Nanobody recognition of dephospho-CoA kinase

An aspartate in a loop of dephospho-CoA kinase from Lactobacillaceae offered a nanobody both a negative charge and a backbone available for hydrogen bonding. Around it lay other acidic residues and several nonpolar side chains. All structures and binding outcomes described here were computed, not measured.

Target sequence: MTVILGLTGGIASGKSTVSRYLNEFGFPVVDADIIAREVVEPGTIGLQQIIATFSEAVLKADGHLNRQYLGRIVFGQSKELAKLTKITAPLIRETITKRLQLLKEKKASLIVLDVPLMFETGYDKLTDVTLLVEIPKELQLQRLMRRDQLTYTAALARINTQWPLAKKRALADVVIDNSGTVAQTKQQMLDFLKQNHFV

Starting nanobody: QVQLQESGGGLVQAGGSLRLSCAASGSIESIRWQGWYRQAPGKQRELLASITRKGLTNYADSVKDRFTISRDNAKNTVYLQINSLKPEDTAVYYCNSRGRDESGSSLQYWGQGTQVTVSS

In silico complex, binder last:
Amino acid sequence: MTVILGLTGGIASGKSTVSRYLNEFGFPVVDADIIAREVVEPGTIGLQQIIATFSEAVLKADGHLNRQYLGRIVFGQSKELAKLTKITAPLIRETITKRLQLLKEKKASLIVLDVPLMFETGYDKLTDVTLLVEIPKELQLQRLMRRDQLTYTAALARINTQWPLAKKRALADVVIDNSGTVAQTKQQMLDFLKQNHFV
Amino acid sequence: QVQLQESGGGLVQAGGSLRLSCAASGSIESIRWQGWYRQAPGKQRELLASITRKGLTNYADSVKDRFTISRDNAKNTVYLQINSLKPEDTAVYYCNSRGRDESGSSLQYWGQGTQVTVSS
């Protein structure tokens, strides 16, 4: 029986620590951020559709998507962002679904579906269990400001684009506390894996 | 639309055991997660154990060696076996069920609770 474990966490929560640890056990990871980039690489239908919608001006000289330029086109422009989302979201979902199916056919015991905005996008519906990597909001702010060199106001604005932590906690099946040491975070994950006979 | 009924509480001597039951009725197909909480007087309600639709379990550190959660799908009933009881385990024990409605909001249902009293 294959279990799809949904892994999520708020911005700057340290979700990658848990994702890497799960991968170290040999569990395959389907990473939504990686897939989001892959579906718009040169030669893909995604890039062709973006060009058809936003013109060739979105391309860099090497043929890759100029993400900064496209970001400026859609920034603050809800209709333009909707056009981009209509292209990319179905391709991402299709790719995720296909990879999950292939891994199930290979009889993987546990598949990690890694999605930063899991509940906001509804990807939790593809999962059998959801794990929320959580840190207190003040720590989240401090880490985001340091990581991305943001002011308090800019960091807060980014956090507020995501659902509040309380809403995510009400939907998550398991909470992993990442406010302490890496070892403490890993131990929580290991305890879950042992309890449910994955290791 | 989901109703939860706890049973199995009572008075027990330290070192004893009880099995708590939580029978679910109504729109139970929407339930993704079921859990047991407890609340002692003057304290916050704490999550003790949970079970997902596929039977994956999780336990609070304070109880993981003494408490066992299980489910009988034919009876739509979740159980909590509580062993090696201590006076500190005295509390009202609550069953909770969670799901998600079509709008993406959490659905959460509570039972009325069952009292567990552990005498020394």

Numbering ran sequentially along each chain, without an antibody scheme. That aspartate, the target's D173, met R32 and W33 of the nanobody's CDR1. CDR2 reached the target's D128, V129 and Q195, and CDR3 reached D124 and L171. Each variant carried substitutions in the nanobody and was compared with the incumbent, the best design up to that point.

The first variant, S50→F with S106→D, was expected to hurt binding severely. In CDR2, S50 had grazed the target's D173, while S106 in CDR3 had rested against L171. The variant could not be placed reliably, so neither the added bulk nor the added charge could be singled out.

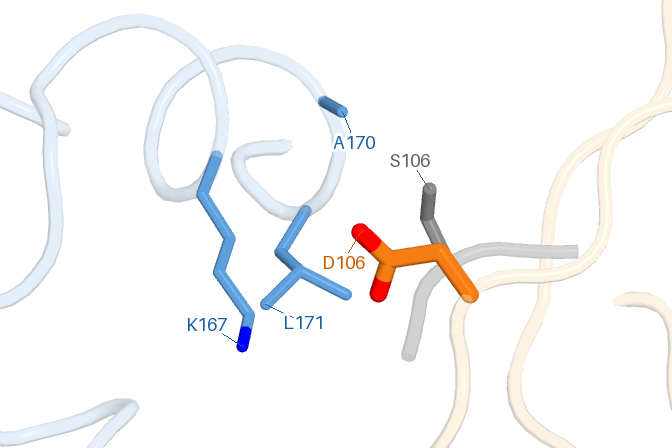
S106→D laid onto the earlier design's pose near the target's K167, A170 and L171, with the old side chain gray, the new one orange and target residues blue. In every panel, a dashed line is a polar contact in that particular model; some don't hold up in repeat predictions, and the text doesn't count them.

R100→M, in CDR3, was also expected to hurt severely. The arginine had formed a salt bridge with the target's D124, hydrogen-bonded to the F119 backbone and lain against L171. Methionine only brushed K125, and the nanobody's R32 and W33 each lost a hydrogen bond. Arginine's charged tip apparently helped seat the wider interface.

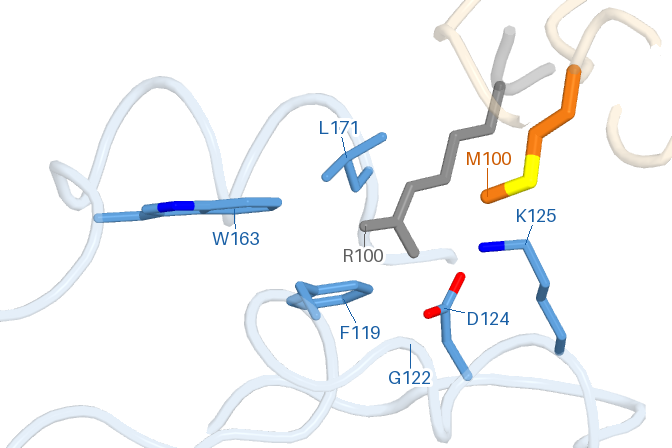
R100→M near the target's F119, D124, K125 and L171.

L56→I with S106→A was expected to help, and both entered the incumbent. In CDR2, leucine had touched the target's V129, N196 and F198; isoleucine gave up N196 but added V3 and F192. Alanine kept the L171 contact, and the nanobody's R32 gained a hydrogen bond to the D124 backbone. A better fit to the nonpolar cluster was plausible, though neither substitution was tested alone.

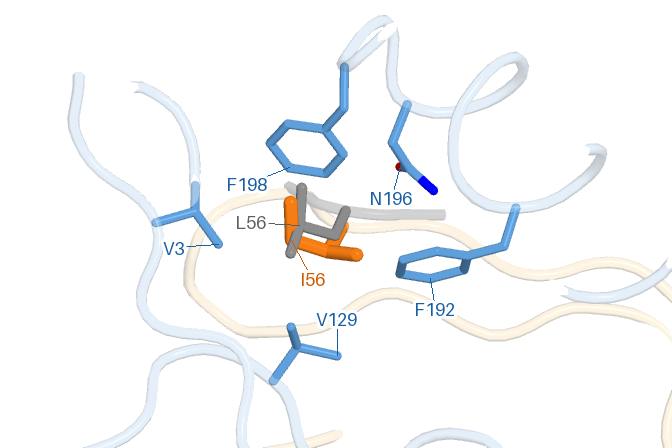
L56→I among the target's V3, V129, F192, N196 and F198.

N58→K was expected to make little difference and was not kept. Both side chains at this CDR2 position lay against the target's V174, and the new charge found no partner.

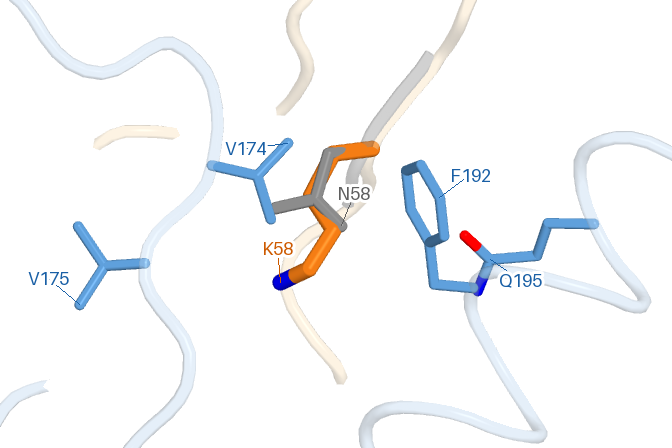
N58→K near the target's V174, F192 and Q195.

The pairing of T52→V and Q108→F was expected to help, and it became the incumbent. Valine, in CDR2, preserved threonine's contacts with the target's V129 and D173 while replacing a hydroxyl with a methyl group. In CDR3, phenylalanine reached A170, where glutamine had made no lasting contact. The nanobody's R53 also gained a salt bridge to D128, and I56 picked up N196. Added nonpolar contact may have contributed, but the credit belonged to the pair.

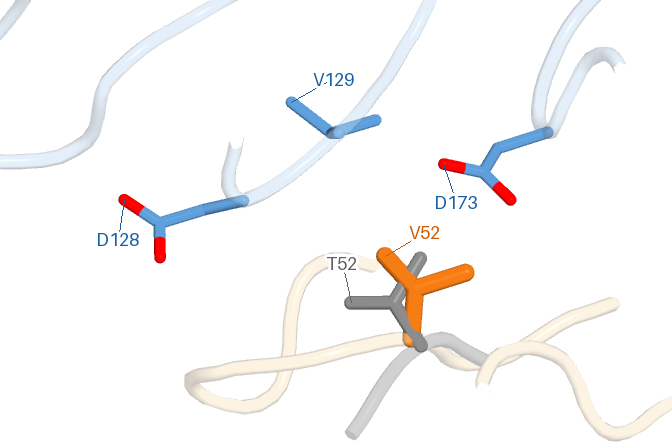
T52→V beside the target's D128, V129 and D173.

R32→W with R53→K was expected to hurt badly. R32 had hydrogen-bonded to the target's T127 and paired with D173, whereas tryptophan merely leaned on L171. R53, in CDR2, had engaged the T127 backbone and D128, but lysine held no steady contact. Keeping the charge did not preserve the bridge in this double variant, perhaps because lysine lacks arginine's broad array of hydrogen-bond donors.

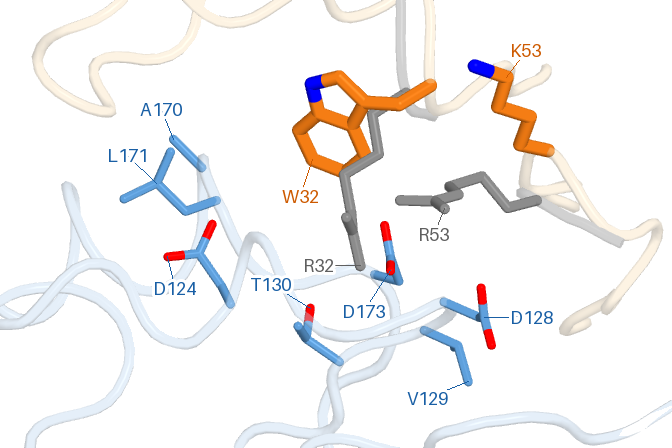
R32→W and R53→K near the target's D128, V129, L171 and D173.

Y59→D together with R98→A was expected to hurt. At CDR2 position 59, aspartate kept tyrosine's contact with the target's Q195 and added a hydrogen bond. In CDR3, alanine lost arginine's glancing contacts with R169, A170 and A172, and the bridge from the nanobody's R53 to D128 disappeared. Both substitutions made the nanobody more negative, possibly a disadvantage against an acidic site.

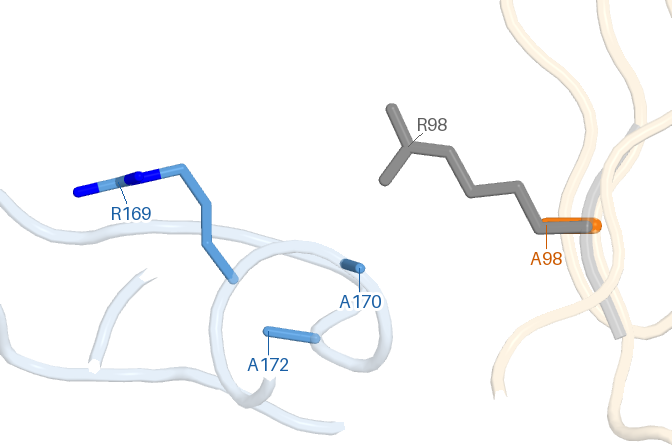
R98→A near the target's R169, A170 and A172.

For Y59→K, binding was expected to stay about level, and tyrosine remained. Lysine lay along the target's Q195 as the ring had, suggesting that this contact did not require an aromatic group.

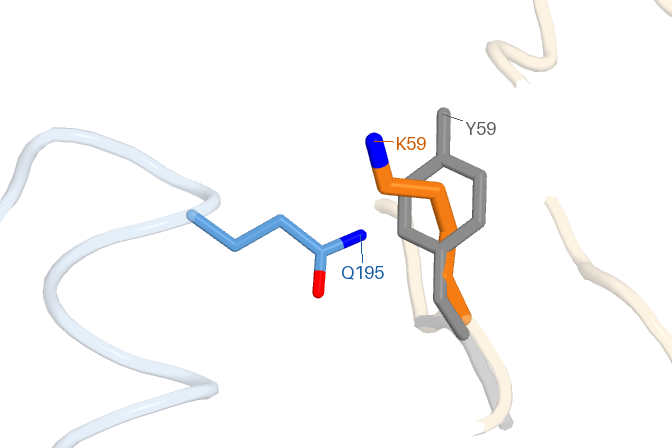
Y59→K beside the target's Q195.

S50→N with R100→W was expected to hurt. Asparagine turned a faint contact into a hydrogen bond with the target's D173 backbone. Tryptophan retained L171 but lost arginine's bonds to D124 and F119, which probably outweighed that gain.

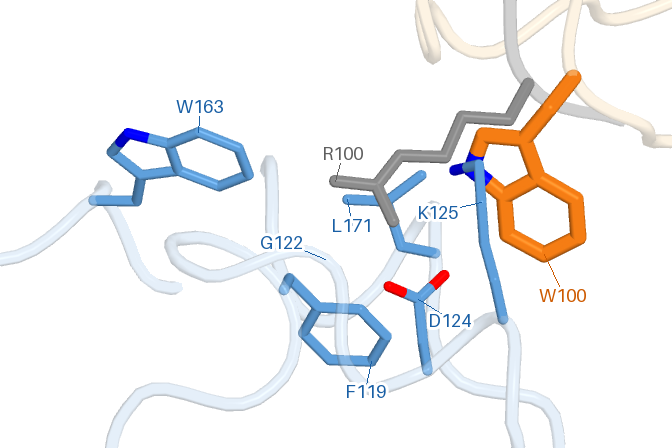
R100→W near the target's F119, D124 and L171.

The variant carrying T57→Y and R100→L was expected to hurt severely. In CDR2, tyrosine kept the backbone hydrogen bond to the target's N196 and still engaged Q195. Leucine, like methionine earlier, lost arginine's partners and only skimmed K125, while the nanobody's W33 and R53 lost polar contacts. That resemblance pointed to position 100, without clearing the tyrosine.

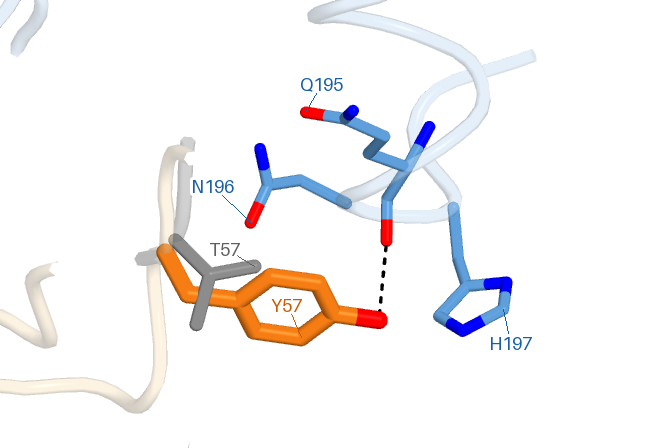
T57→Y beside the target's Q195, N196 and H197.

Two prolines, T57→P and A106→P, were expected to hurt. P57 retained the backbone hydrogen bond to the target's N196 but lost threonine's side-chain bonds. P106 extended alanine's contact, by then with A170, to K167 and L171. Elsewhere the nanobody's R53 lost its bridge to D128 and I56 left F198, so the rigid rings may have shifted the loops.

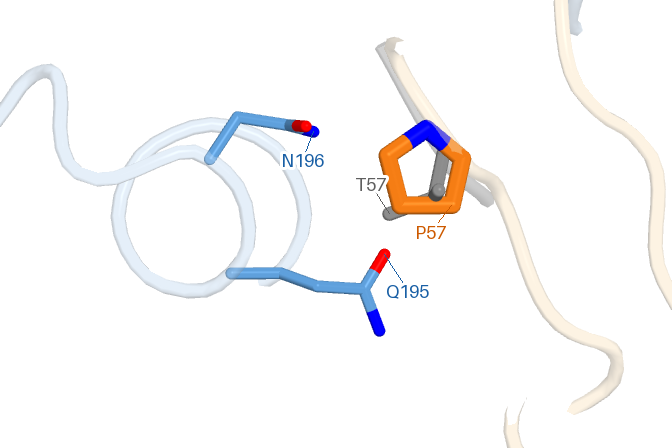
T57→P beside the target's Q195 and N196.

Y59→R was expected to leave binding much as it was and was set aside. Like tyrosine and lysine, arginine simply rested against the target's Q195.

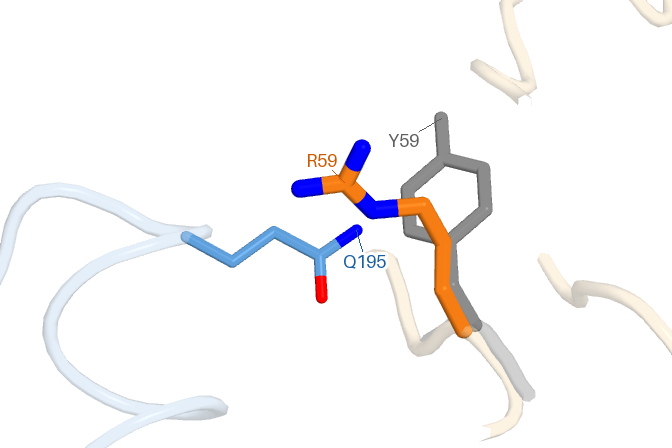
Y59→R beside the target's Q195.

Little change was expected from S50→M with N58→S, and the incumbent stood. Methionine made fuller contact with the target's D173 and reached V174, while serine largely withdrew from V174. The effects may have cancelled, or both may have been small.

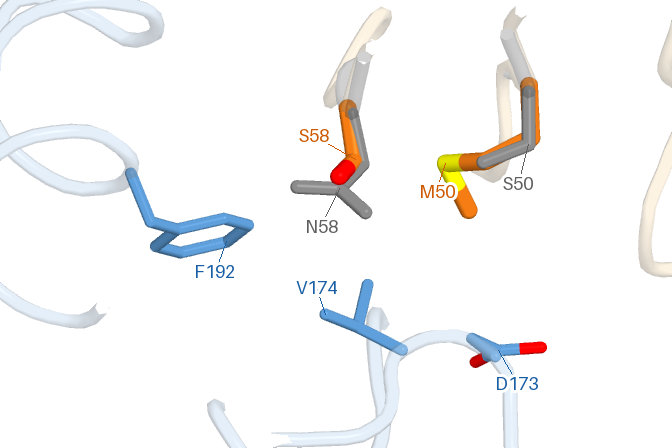
S50→M and N58→S near the target's D173, V174 and F192.

T57→V alone was expected to help and was carried forward. Threonine's side-chain hydrogen bonds to the target's Q195 and N196 gave way to close contact with Q195, while the backbone bond to N196 survived. The nanobody's R100 also lost its bond to F119. The contacts did not readily explain the gain, though valine keeps threonine's branched shape without a hydroxyl that must shed water.

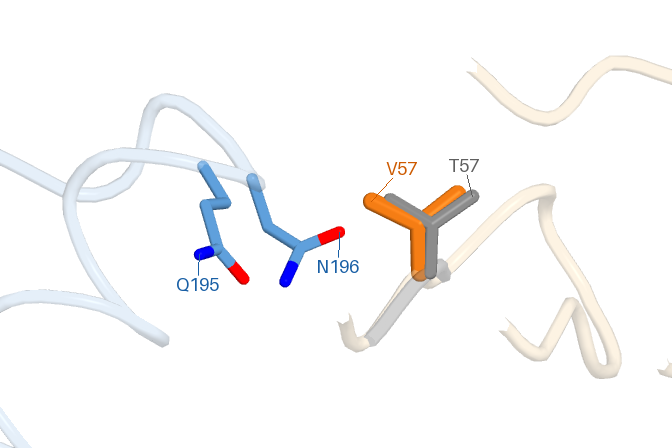
T57→V beside the target's Q195 and N196.

R32→I with N58→G was expected to hurt severely. The substitutions removed the side chains that had met the target's T127, D173 and V174, and no dependable binding arrangement emerged. Since position 58 had tolerated other changes, the lost arginine was the likelier cause, although glycine could also have loosened CDR2.

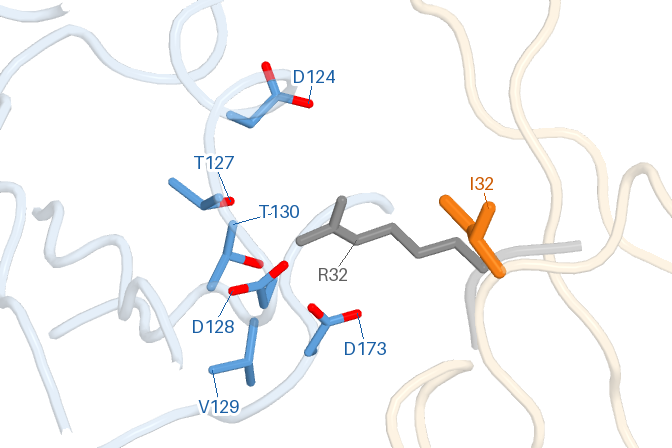
R32→I near the target's T127, D128 and D173.

S50→P with R100→Y was expected to hurt severely. Proline, like serine, only grazed the target's D173. Tyrosine hydrogen-bonded to D124 but lost the salt bridge and the L171 contact, and the nanobody's W33 lost its bond to the D173 backbone. New contacts from its N58 to F192 and R98 to A170 did not compensate. A neutral donor seemed a poor replacement for arginine, though proline may have shared the blame.

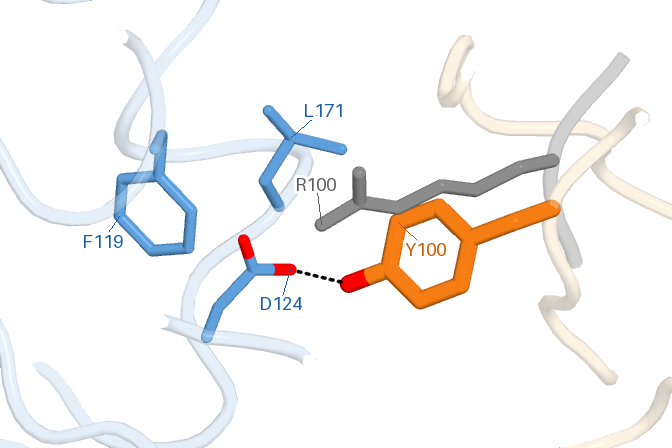
R100→Y near the target's F119, D124 and L171.

The best design overall carried T52→V, L56→I, T57→V, S106→A and Q108→F. It was predicted to bind far better than the starting nanobody, with a confidently modelled interface.

Final nanobody: QVQLQESGGGLVQAGGSLRLSCAASGSIESIRWQGWYRQAPGKQRELLASIVRKGIVNYADSVKDRFTISRDNAKNTVYLQINSLKPEDTAVYYCNSRGRDESGSALFYWGQGTQVTVSS

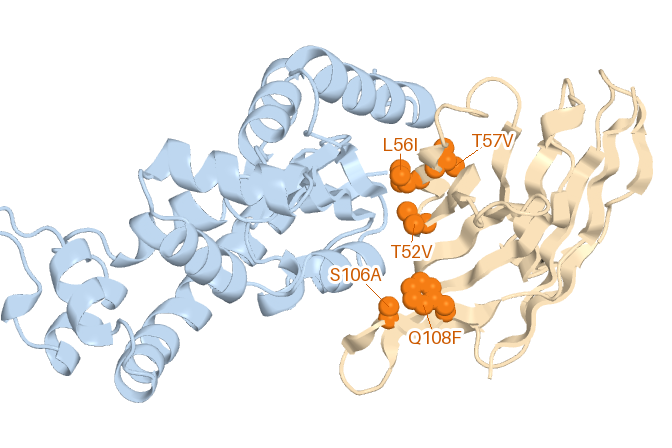
The final complex, with the target pale blue, the nanobody pale orange and side chains that differ from the start as orange spheres.

The predictions favored a nanobody that met the target's aspartates with positive side chains: R100 at D124, R32 at D173, and R53 and K54 at D128, with W33 bonding to the D173 backbone. Evidence was firmest for R100, whose replacement was unfavorable even alone; R32 and R53 were changed only in pairs.

Around these charges, the predictions favored compact, branched nonpolar residues in CDR2: V52 against the target's V129, I56 in the cluster of V3, V129, F192 and F198, and V57 against Q195 with its backbone bonded to N196. The nanobody's A106 and F108 suited the target's A170, although each arrived with another substitution. Positions 58 and 59 tolerated some changes without benefit. Variants that replaced the interface arginines, introduced aspartate or placed proline in the binding loops were all predicted to bind less well, even when they gained a hydrogen bond.